Recognition of an Aeromonas lytic transglycosylase domain by a nanobody

The target is a lytic transglycosylase domain-containing protein from Aeromonas: MKSVVALSVLLALSTSPITQGRDNSQAVQNSLVIDRCVELASVKFRIHSDLLRAILLTEGGGAGARNKNTSNGTYDYGHGQINDVNVPELESHGVTKDALRHDPCTNIGSAAWLLSKHLIRAGQWGVENPNPEKFWKAVGNYHSKTKKYNDIYQRKVWENLQIIQMARMTTQ

The starting binder is a nanobody of 116 residues: QVQLQESGGGLVQAGGSLRLSCVASGRTISNLIMVWFRQAPGKERKFVAAIYGEGTSYAESVKGRFTISRDNAKNTVHLQMNSLKPEDTAVYYCHSARGPDFGDYWGKGTQVTVSS

The predicted pose of the binder on its target:
Amino acid sequence: MKSVVALSVLLALSTSPITQGRDNSQAVQNSLVIDRCVELASVKFRIHSDLLRAILLTEGGGAGARNKNTSNGTYDYGHGQINDVNVPELESHGVTKDALRHDPCTNIGSAAWLLSKHLIRAGQWGVENPNPEKFWKAVGNYHSKTKKYNDIYQRKVWENLQIIQMARMTTQ
Amino acid sequence: QVQLQESGGGLVQAGGSLRLSCVASGRTISNLIMVWFRQAPGKERKFVAAIYGEGTSYAESVKGRFTISRDNAKNTVHLQMNSLKPEDTAVYYCHSARGPDFGDYWGKGTQVTVSS
Repeated sequence: MKSVVALSVLLALSTSPITQGRDNSQAVQNSLVIDRCVELASVKFRIHSDLLRAILLTEGGGAGARNKNTSNGTYDYGHGQINDVNVPELESHGVTKDALRHDPCTNIGSAAWLLSKHLIRAGQWGVENPNPEKFWKAVGNYHSKTKKYNDIYQRKVWENLQIIQMARMTTQ
Repeated sequence: QVQLQESGGGLVQAGGSLRLSCVASGRTISNLIMVWFRQAPGKERKFVAAIYGEGTSYAESVKGRFTISRDNAKNTVHLQMNSLKPEDTAVYYCHSARGPDFGDYWGKGTQVTVSS
């Protein structure tokens, strides 16, 4: 499952009639920013970029997001829905809560960093042929160490990964 | 800002052992992901081993032969390399993969040459 790195920085802009394309320009620009942040984090932490995208899609966050976890009153921040429990450790690395909430690259990089910790603890970081059970349990630990919720999360991420990879193949 | 300096490389016969060290300065390594990479001539840089807290991860080609460890008192990461093979010949790099805003830190590398 090795990543194919694709970087697309520029889009050709049309000066044609205003009714088509204009409404999509901000969404396209936002999508390009997120894609760039994912590729940078993927390279830095050696996480397959589509796996990282699948996690972000599963979390359903976005810039500025601050969502309350009703089970314990903590908050999840930004694209990767990074929980308050992780904030002290991230702050020791100079990552502020405000940046986690509002800066896409800081949030996505922090998500990849947190996933890397779980993969290292499982012995599955950087390996060419990871053990599927250990690898996916580590992915599920991004969400929960509780077996029930870990298993549900693994399945959701796997399903979103298939969607992302299928969409990439159909645009070739 | 973190500075990394590797040492312990050299020439060794196949079947021999070497112990690499990576001394960090500027920050403590206890909360960092620390990684060894290696690069053979004309090849891309390849993962060898990583450590975070008590967790470790190894490339399959070195598992069982190499051991990564950390000495927090000396702010040093070690790579114990046993049962060395000619294909282990490379420049070995120490790397710190911190959070997204702190950049990548690389040592200058130490040469390991395994002769048959």

The site is largely helical. The binder's CDR1 and CDR2 loops meet target residues E89, H93 and the helix from W113 to R121, while CDR3 lies against target K44, F45, V95 and G109. CDR2 and the framework also reach the target loop around W125. Numbering runs sequentially along each chain and follows no antibody scheme.

All structures and effects on binding described here are computed, not measured. Each variant makes one or two swaps in the incumbent, the best binder so far, and these carry forward only if the variant improves on it.

The first variant, T56Y, replaces a CDR2 threonine that grazes target I120 and G123. The swap is predicted to weaken binding. Y56 makes a backbone-to-backbone hydrogen bond with target I120, which needs no aromatic ring, and the contacts leave the loss unexplained.

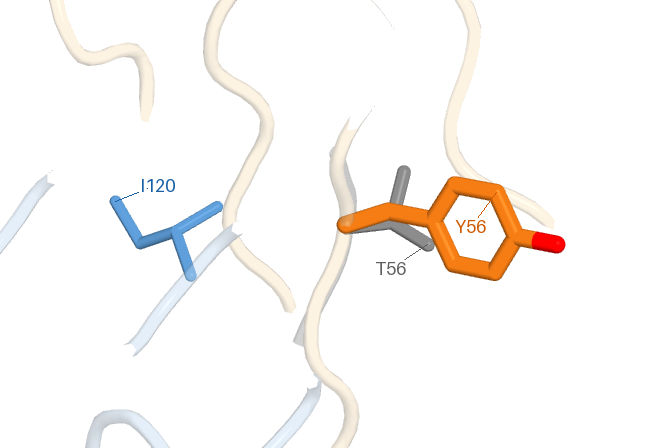
T56Y beside target I120, with the old side chain in gray, the new one in orange and the target in blue. Each close-up shows one of several predicted models, with close polar atoms joined by dashes; only those that persist from model to model count as bonds in the text.

F102Q replaces a CDR3 phenylalanine resting on target H93 and G94. Predicted binding stays about the same. The glutamine only brushes target K44, while binder N31 gains a hydrogen bond to target S92. At this stage the ring seems dispensable, or its loss is offset elsewhere.

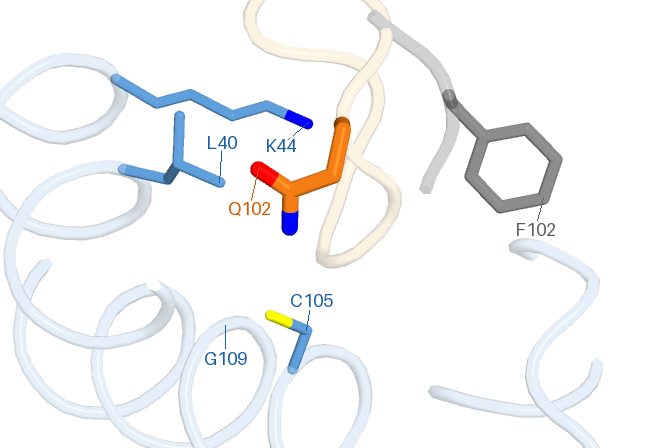
F102Q with target L40, K44, C105 and G109, the old binder superimposed on the new pose.

R98P exchanges a CDR3 arginine in marginal contact with target K44. This is expected to help, and the variant becomes the incumbent. The proline lightly touches target F45, H93 and W113, and binder N31 again bonds to target S92, although that bond brought no net gain with F102Q. Proline may steady the loop by restricting its backbone, and removing a positive charge near a lysine may also contribute.

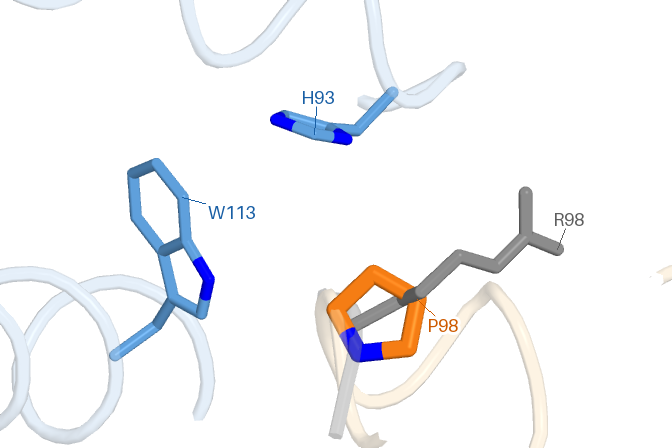
R98P with target H93 and W113.

Y52N shortens a CDR2 tyrosine that hydrogen-bonds to target E89 and lies against K117, I120 and R121. Binding is predicted to weaken sharply. Asparagine still meets target K117 and I120 but loses E89 and R121, and the bond from binder N31 to target S92 disappears. The small amide probably cannot supply both the reach and the broad surface of the tyrosine.

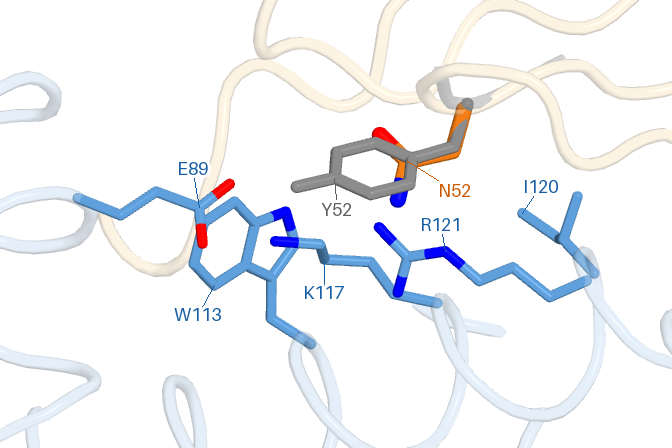
Y52N among target E89, W113, K117, I120 and R121.

G55D adds a side chain where a CDR2 glycine skims target I120 and R121. The swap is predicted to strengthen binding and joins P98 in the incumbent. Aspartate settles against both residues, while binder Y52 gives up its contact with target R121. A short acid plausibly suits this spot by filling space beside a positive charge.

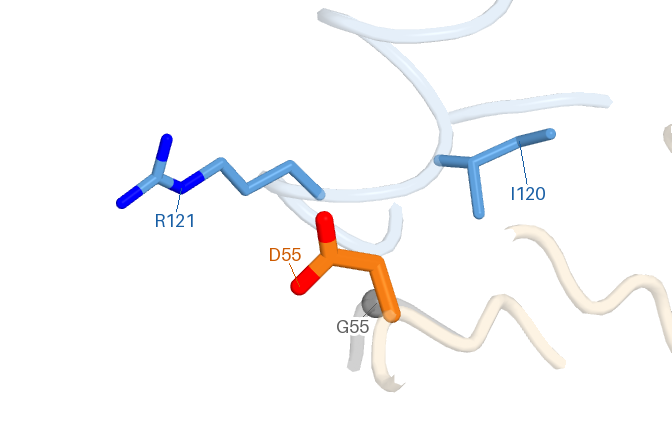
G55D beside target I120 and R121.

Y58L and D101E come together. Binder Y58 has only a glancing contact with target V127, whereas binder D101 forms a salt bridge with target K44. The pair is expected to make little difference and is not kept. L58 remains peripheral, and E101 trades the salt bridge for a hydrogen bond to target T106, close to the like charge of target D103. The salt bridge therefore appears replaceable.

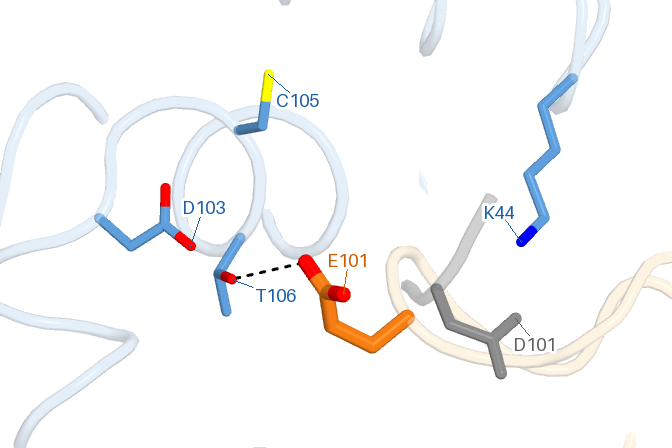
D101E with target K44, D103, C105 and T106.

I33G strips away a CDR1 side chain that leans on target I120. It is expected to hurt badly. Glycine scarcely reaches I120, binder R27 and N31 lose hydrogen bonds to target H93, and binder F37 parts from target R46. New contacts from binder F47, H95 and P98 to target V127, R46 and F45, respectively, do not compensate. The isoleucine likely provides hydrophobic contact and also helps hold CDR1 in place.

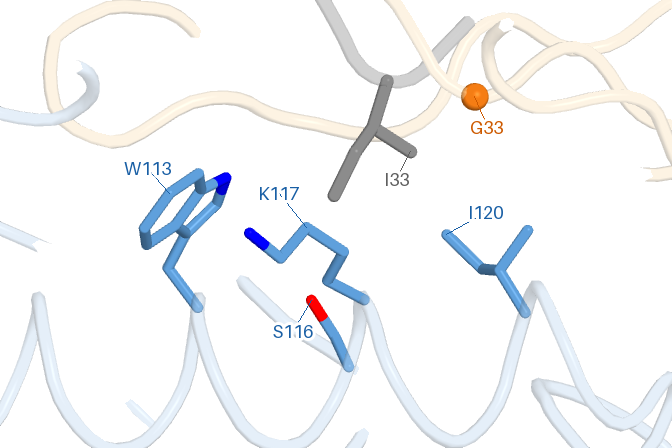
I33G facing target W113, S116, K117 and I120.

Another variant combines N31M with A50T. Binder N31 hydrogen-bonds to target S92 and holds H93 through both packing and a backbone hydrogen bond, while binder A50 sits against target I120 and W125. Together the swaps are predicted to weaken binding greatly. M31 keeps only the backbone bond, T50 keeps the alanine's neighbours, and binder F102 gains a backbone bond to target K44. Lost asparagine contacts or crowding by the branched threonine could each be responsible.

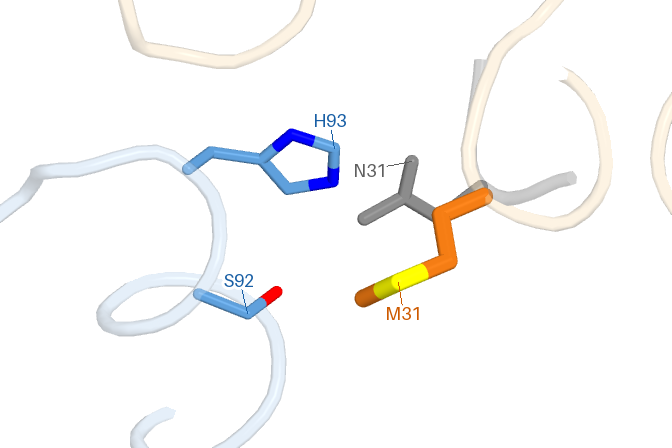
N31M with target S92 and H93.

D55E lengthens the acid lying against target I120 and R121 by one methylene. Small as it is, the swap is expected to hurt severely. Glutamate touches the same two residues, so the contacts offer no explanation. Since the charge is unchanged, the position may have a strict preference for side-chain length.

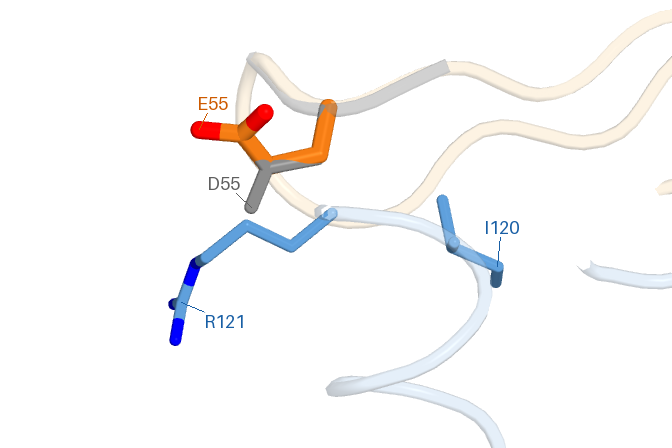
D55E next to target I120 and R121.

P100E and F102V alter two CDR3 residues at once. In the incumbent, P100 nestles among target L90, H93, V95, G109, S110 and W113, and F102 now lies against target L40, A41, K44, C105 and G109. The combination is predicted to weaken binding. E100 meets only target T106 and V102 just grazes target K44, although binder R27 and A97 gain contacts with target S92 and K44. Lost packing on a largely nonpolar surface is the likely cost, but it cannot be assigned to either swap alone.

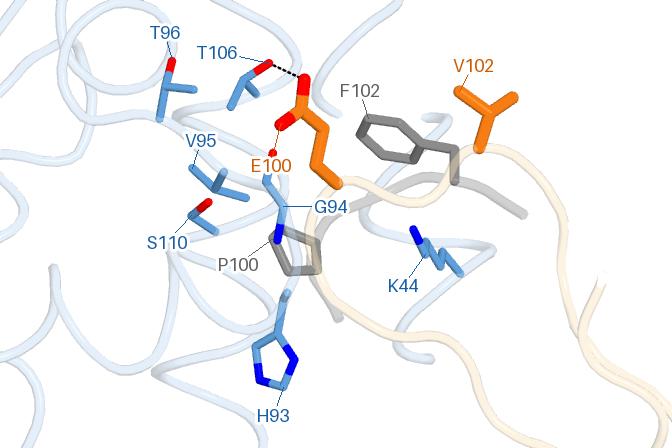
P100E and F102V with target K44, H93, V95, T106 and S110.

N31F puts an aromatic ring in place of the CDR1 asparagine that engages target S92 and H93. This is expected to hurt. Only the backbone bond to H93 survives at this position, while binder P98 and F102 gain contact with target F45 and binder D104 pairs with target K44. As with methionine, a larger nonpolar side chain seems a poor substitute for the hydrogen-bonding amide.

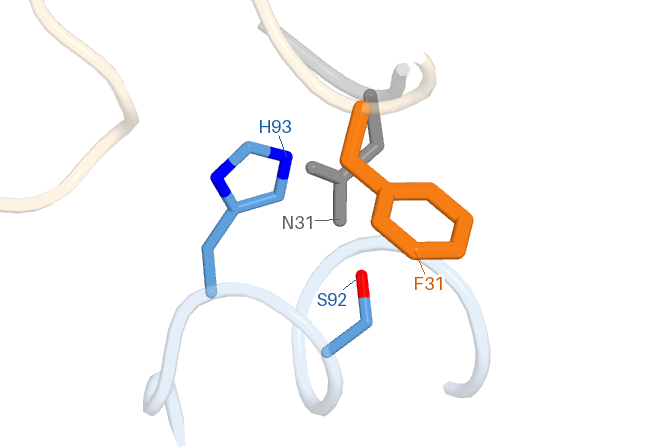
N31F beside target S92 and H93.

P100I replaces the proline seated among target L90, H93, V95, G109, S110 and W113. Binding is predicted to be essentially unchanged, so the incumbent stays. Isoleucine finds target L40, T106 and G109, binder A97 and F102 gain contacts with target K44, and binder R27 bonds to the backbone of target S92. Another nonpolar residue can apparently find comparable packing here.

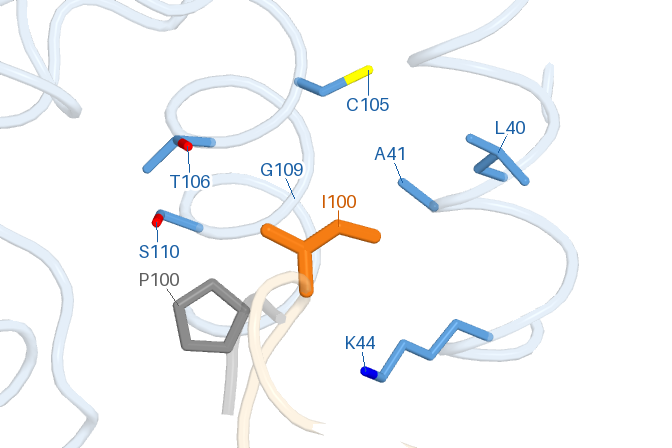
P100I with target L40, K44, T106, G109 and S110.

D55E is next paired with T56N. The aspartate rests on target I120 and R121, and the threonine lightly touches target I120 and G123. The pair is predicted to weaken binding substantially. Both new residues keep the old partners, while binder F102 gains target H93 and binder P100 loses target L90. D55E alone carries a large predicted penalty and could account for this one, with no sign of rescue by T56N.

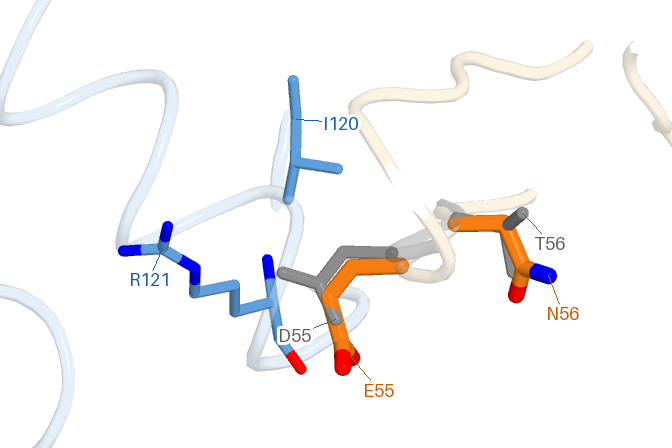
D55E and T56N beside target I120 and R121.

Y52Q with P98Q changes the tyrosine that engages target E89, K117 and I120, along with the proline whose backbone now hydrogen-bonds to target H93. These swaps are expected to hurt. Q52 retains target K117 and I120 but loses E89, and Q98 is left with a faint contact to target K44. Loss of the tyrosine, a looser CDR3, or both may be the cause.

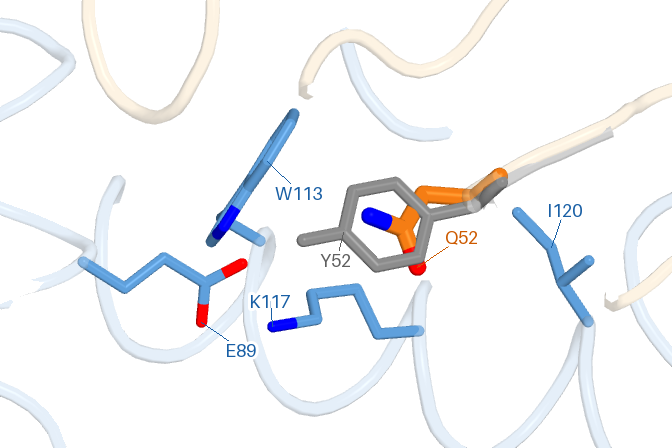
Y52Q among target E89, W113, K117 and I120.

Y52G with G99L removes the same tyrosine and enlarges a CDR3 glycine whose backbone bonds to target K44. Predicted binding holds roughly level, and the incumbent remains. G52 hardly reaches target I120, but L99 fits against target F45, V95 and W113. Nearby contacts shift, with binder P98 taking over the backbone bond to target K44 and binder P100 leaving target L90 and S110. Given the other results at position 52, the leucine's hydrophobic packing may be paying for the missing tyrosine, though neither swap is tested alone.

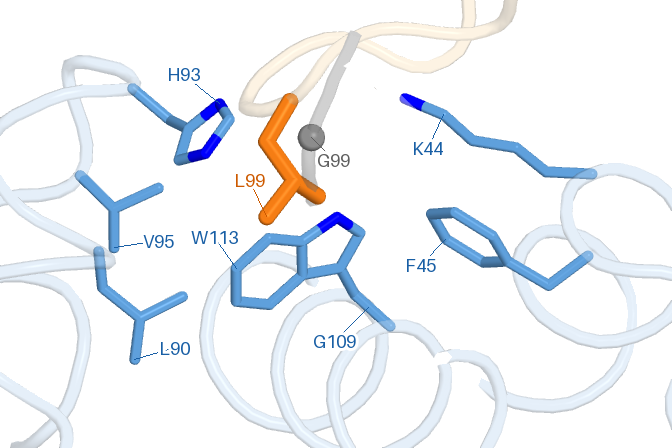
G99L with target K44, F45, H93, V95 and W113.

S57R and D101P replace two polar residues. Binder S57 lies against target G123 and W125 and hydrogen-bonds to their backbone, while binder D101 pairs with target K44. The variant is predicted to weaken binding drastically. The nanobody adopts a different pose, with R57 on target M166 and T170 and P101 on target P130, P132 and F135. Arginine may be too large for the serine's place against the loop, or proline may distort CDR3.

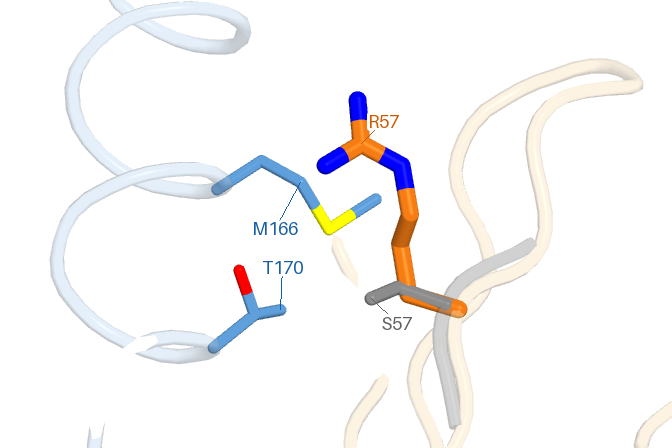
S57R with target M166 and T170, the old binder superimposed on the new pose.

T28S and G103I change a CDR1 threonine with no persistent target contact and a CDR3 glycine whose backbone bonds to target K44. The pair is expected to help and enters the incumbent. Neither new residue holds a steady contact with the target, but binder Y52 gains packing against target W113, and binder P98 and F102 against target F45. The benefit is probably indirect, through loop shape, and cannot be credited to one swap.

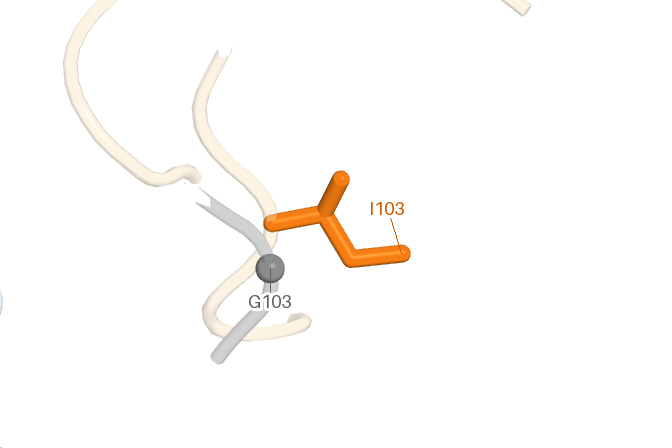
G103I, with no target residue near enough to be drawn.

This incumbent is the best design overall. It carries T28S, G55D, R98P and G103I, and is predicted to bind far more strongly than the starting nanobody: QVQLQESGGGLVQAGGSLRLSCVASGRSISNLIMVWFRQAPGKERKFVAAIYGEDTSYAESVKGRFTISRDNAKNTVHLQMNSLKPEDTAVYYCHSAPGPDFIDYWGKGTQVTVSS

Its interface is modelled with confidence and includes salt bridges from binder D55 to target R121 and from binder D104 to target K44.

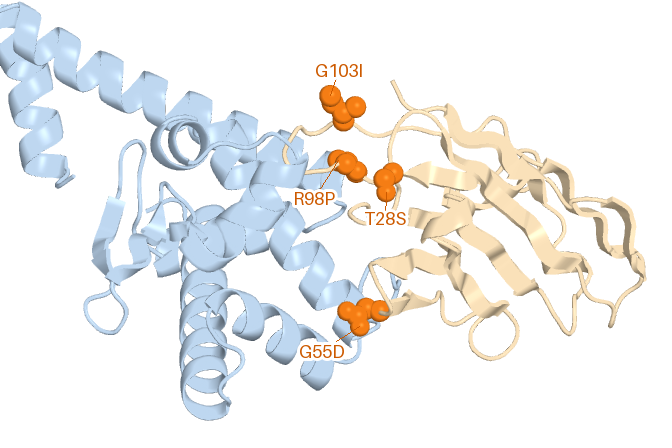
The final complex, with the target in pale blue, the binder in pale orange and the side chains that differ from the start as orange spheres.

Around target I120, the predictions favor a hydrophobic side chain at binder position 33, a tyrosine at 52 that also reaches target E89, and an aspartate at 55 beside target R121. At target S92 and H93 they favor asparagine at binder position 31 over larger nonpolar residues. Binder S57 holds the backbone of the target's W125 loop, with binder V35, F47 and A50 around the tryptophan. Small residues at binder positions 50 and 57 look prudent, although that evidence comes only from paired swaps.

In CDR3, the predictions favor proline at position 98 and nonpolar packing from positions 100 and 102 against the target surface around L40, F45, V95 and W113. This loop allows some latitude, since isoleucine at 100 is tolerated, as is glutamine at 102 in the starting design. Serine at 28 and isoleucine at 103 are favored as a pair, despite lacking direct contacts. The binder changes that the predictions advise against are glycine at 33, glutamate at 55, tyrosine at 56, a bulky nonpolar residue at 31, a smaller residue at 52 without compensation elsewhere, and the combinations of P100E with F102V and S57R with D101P.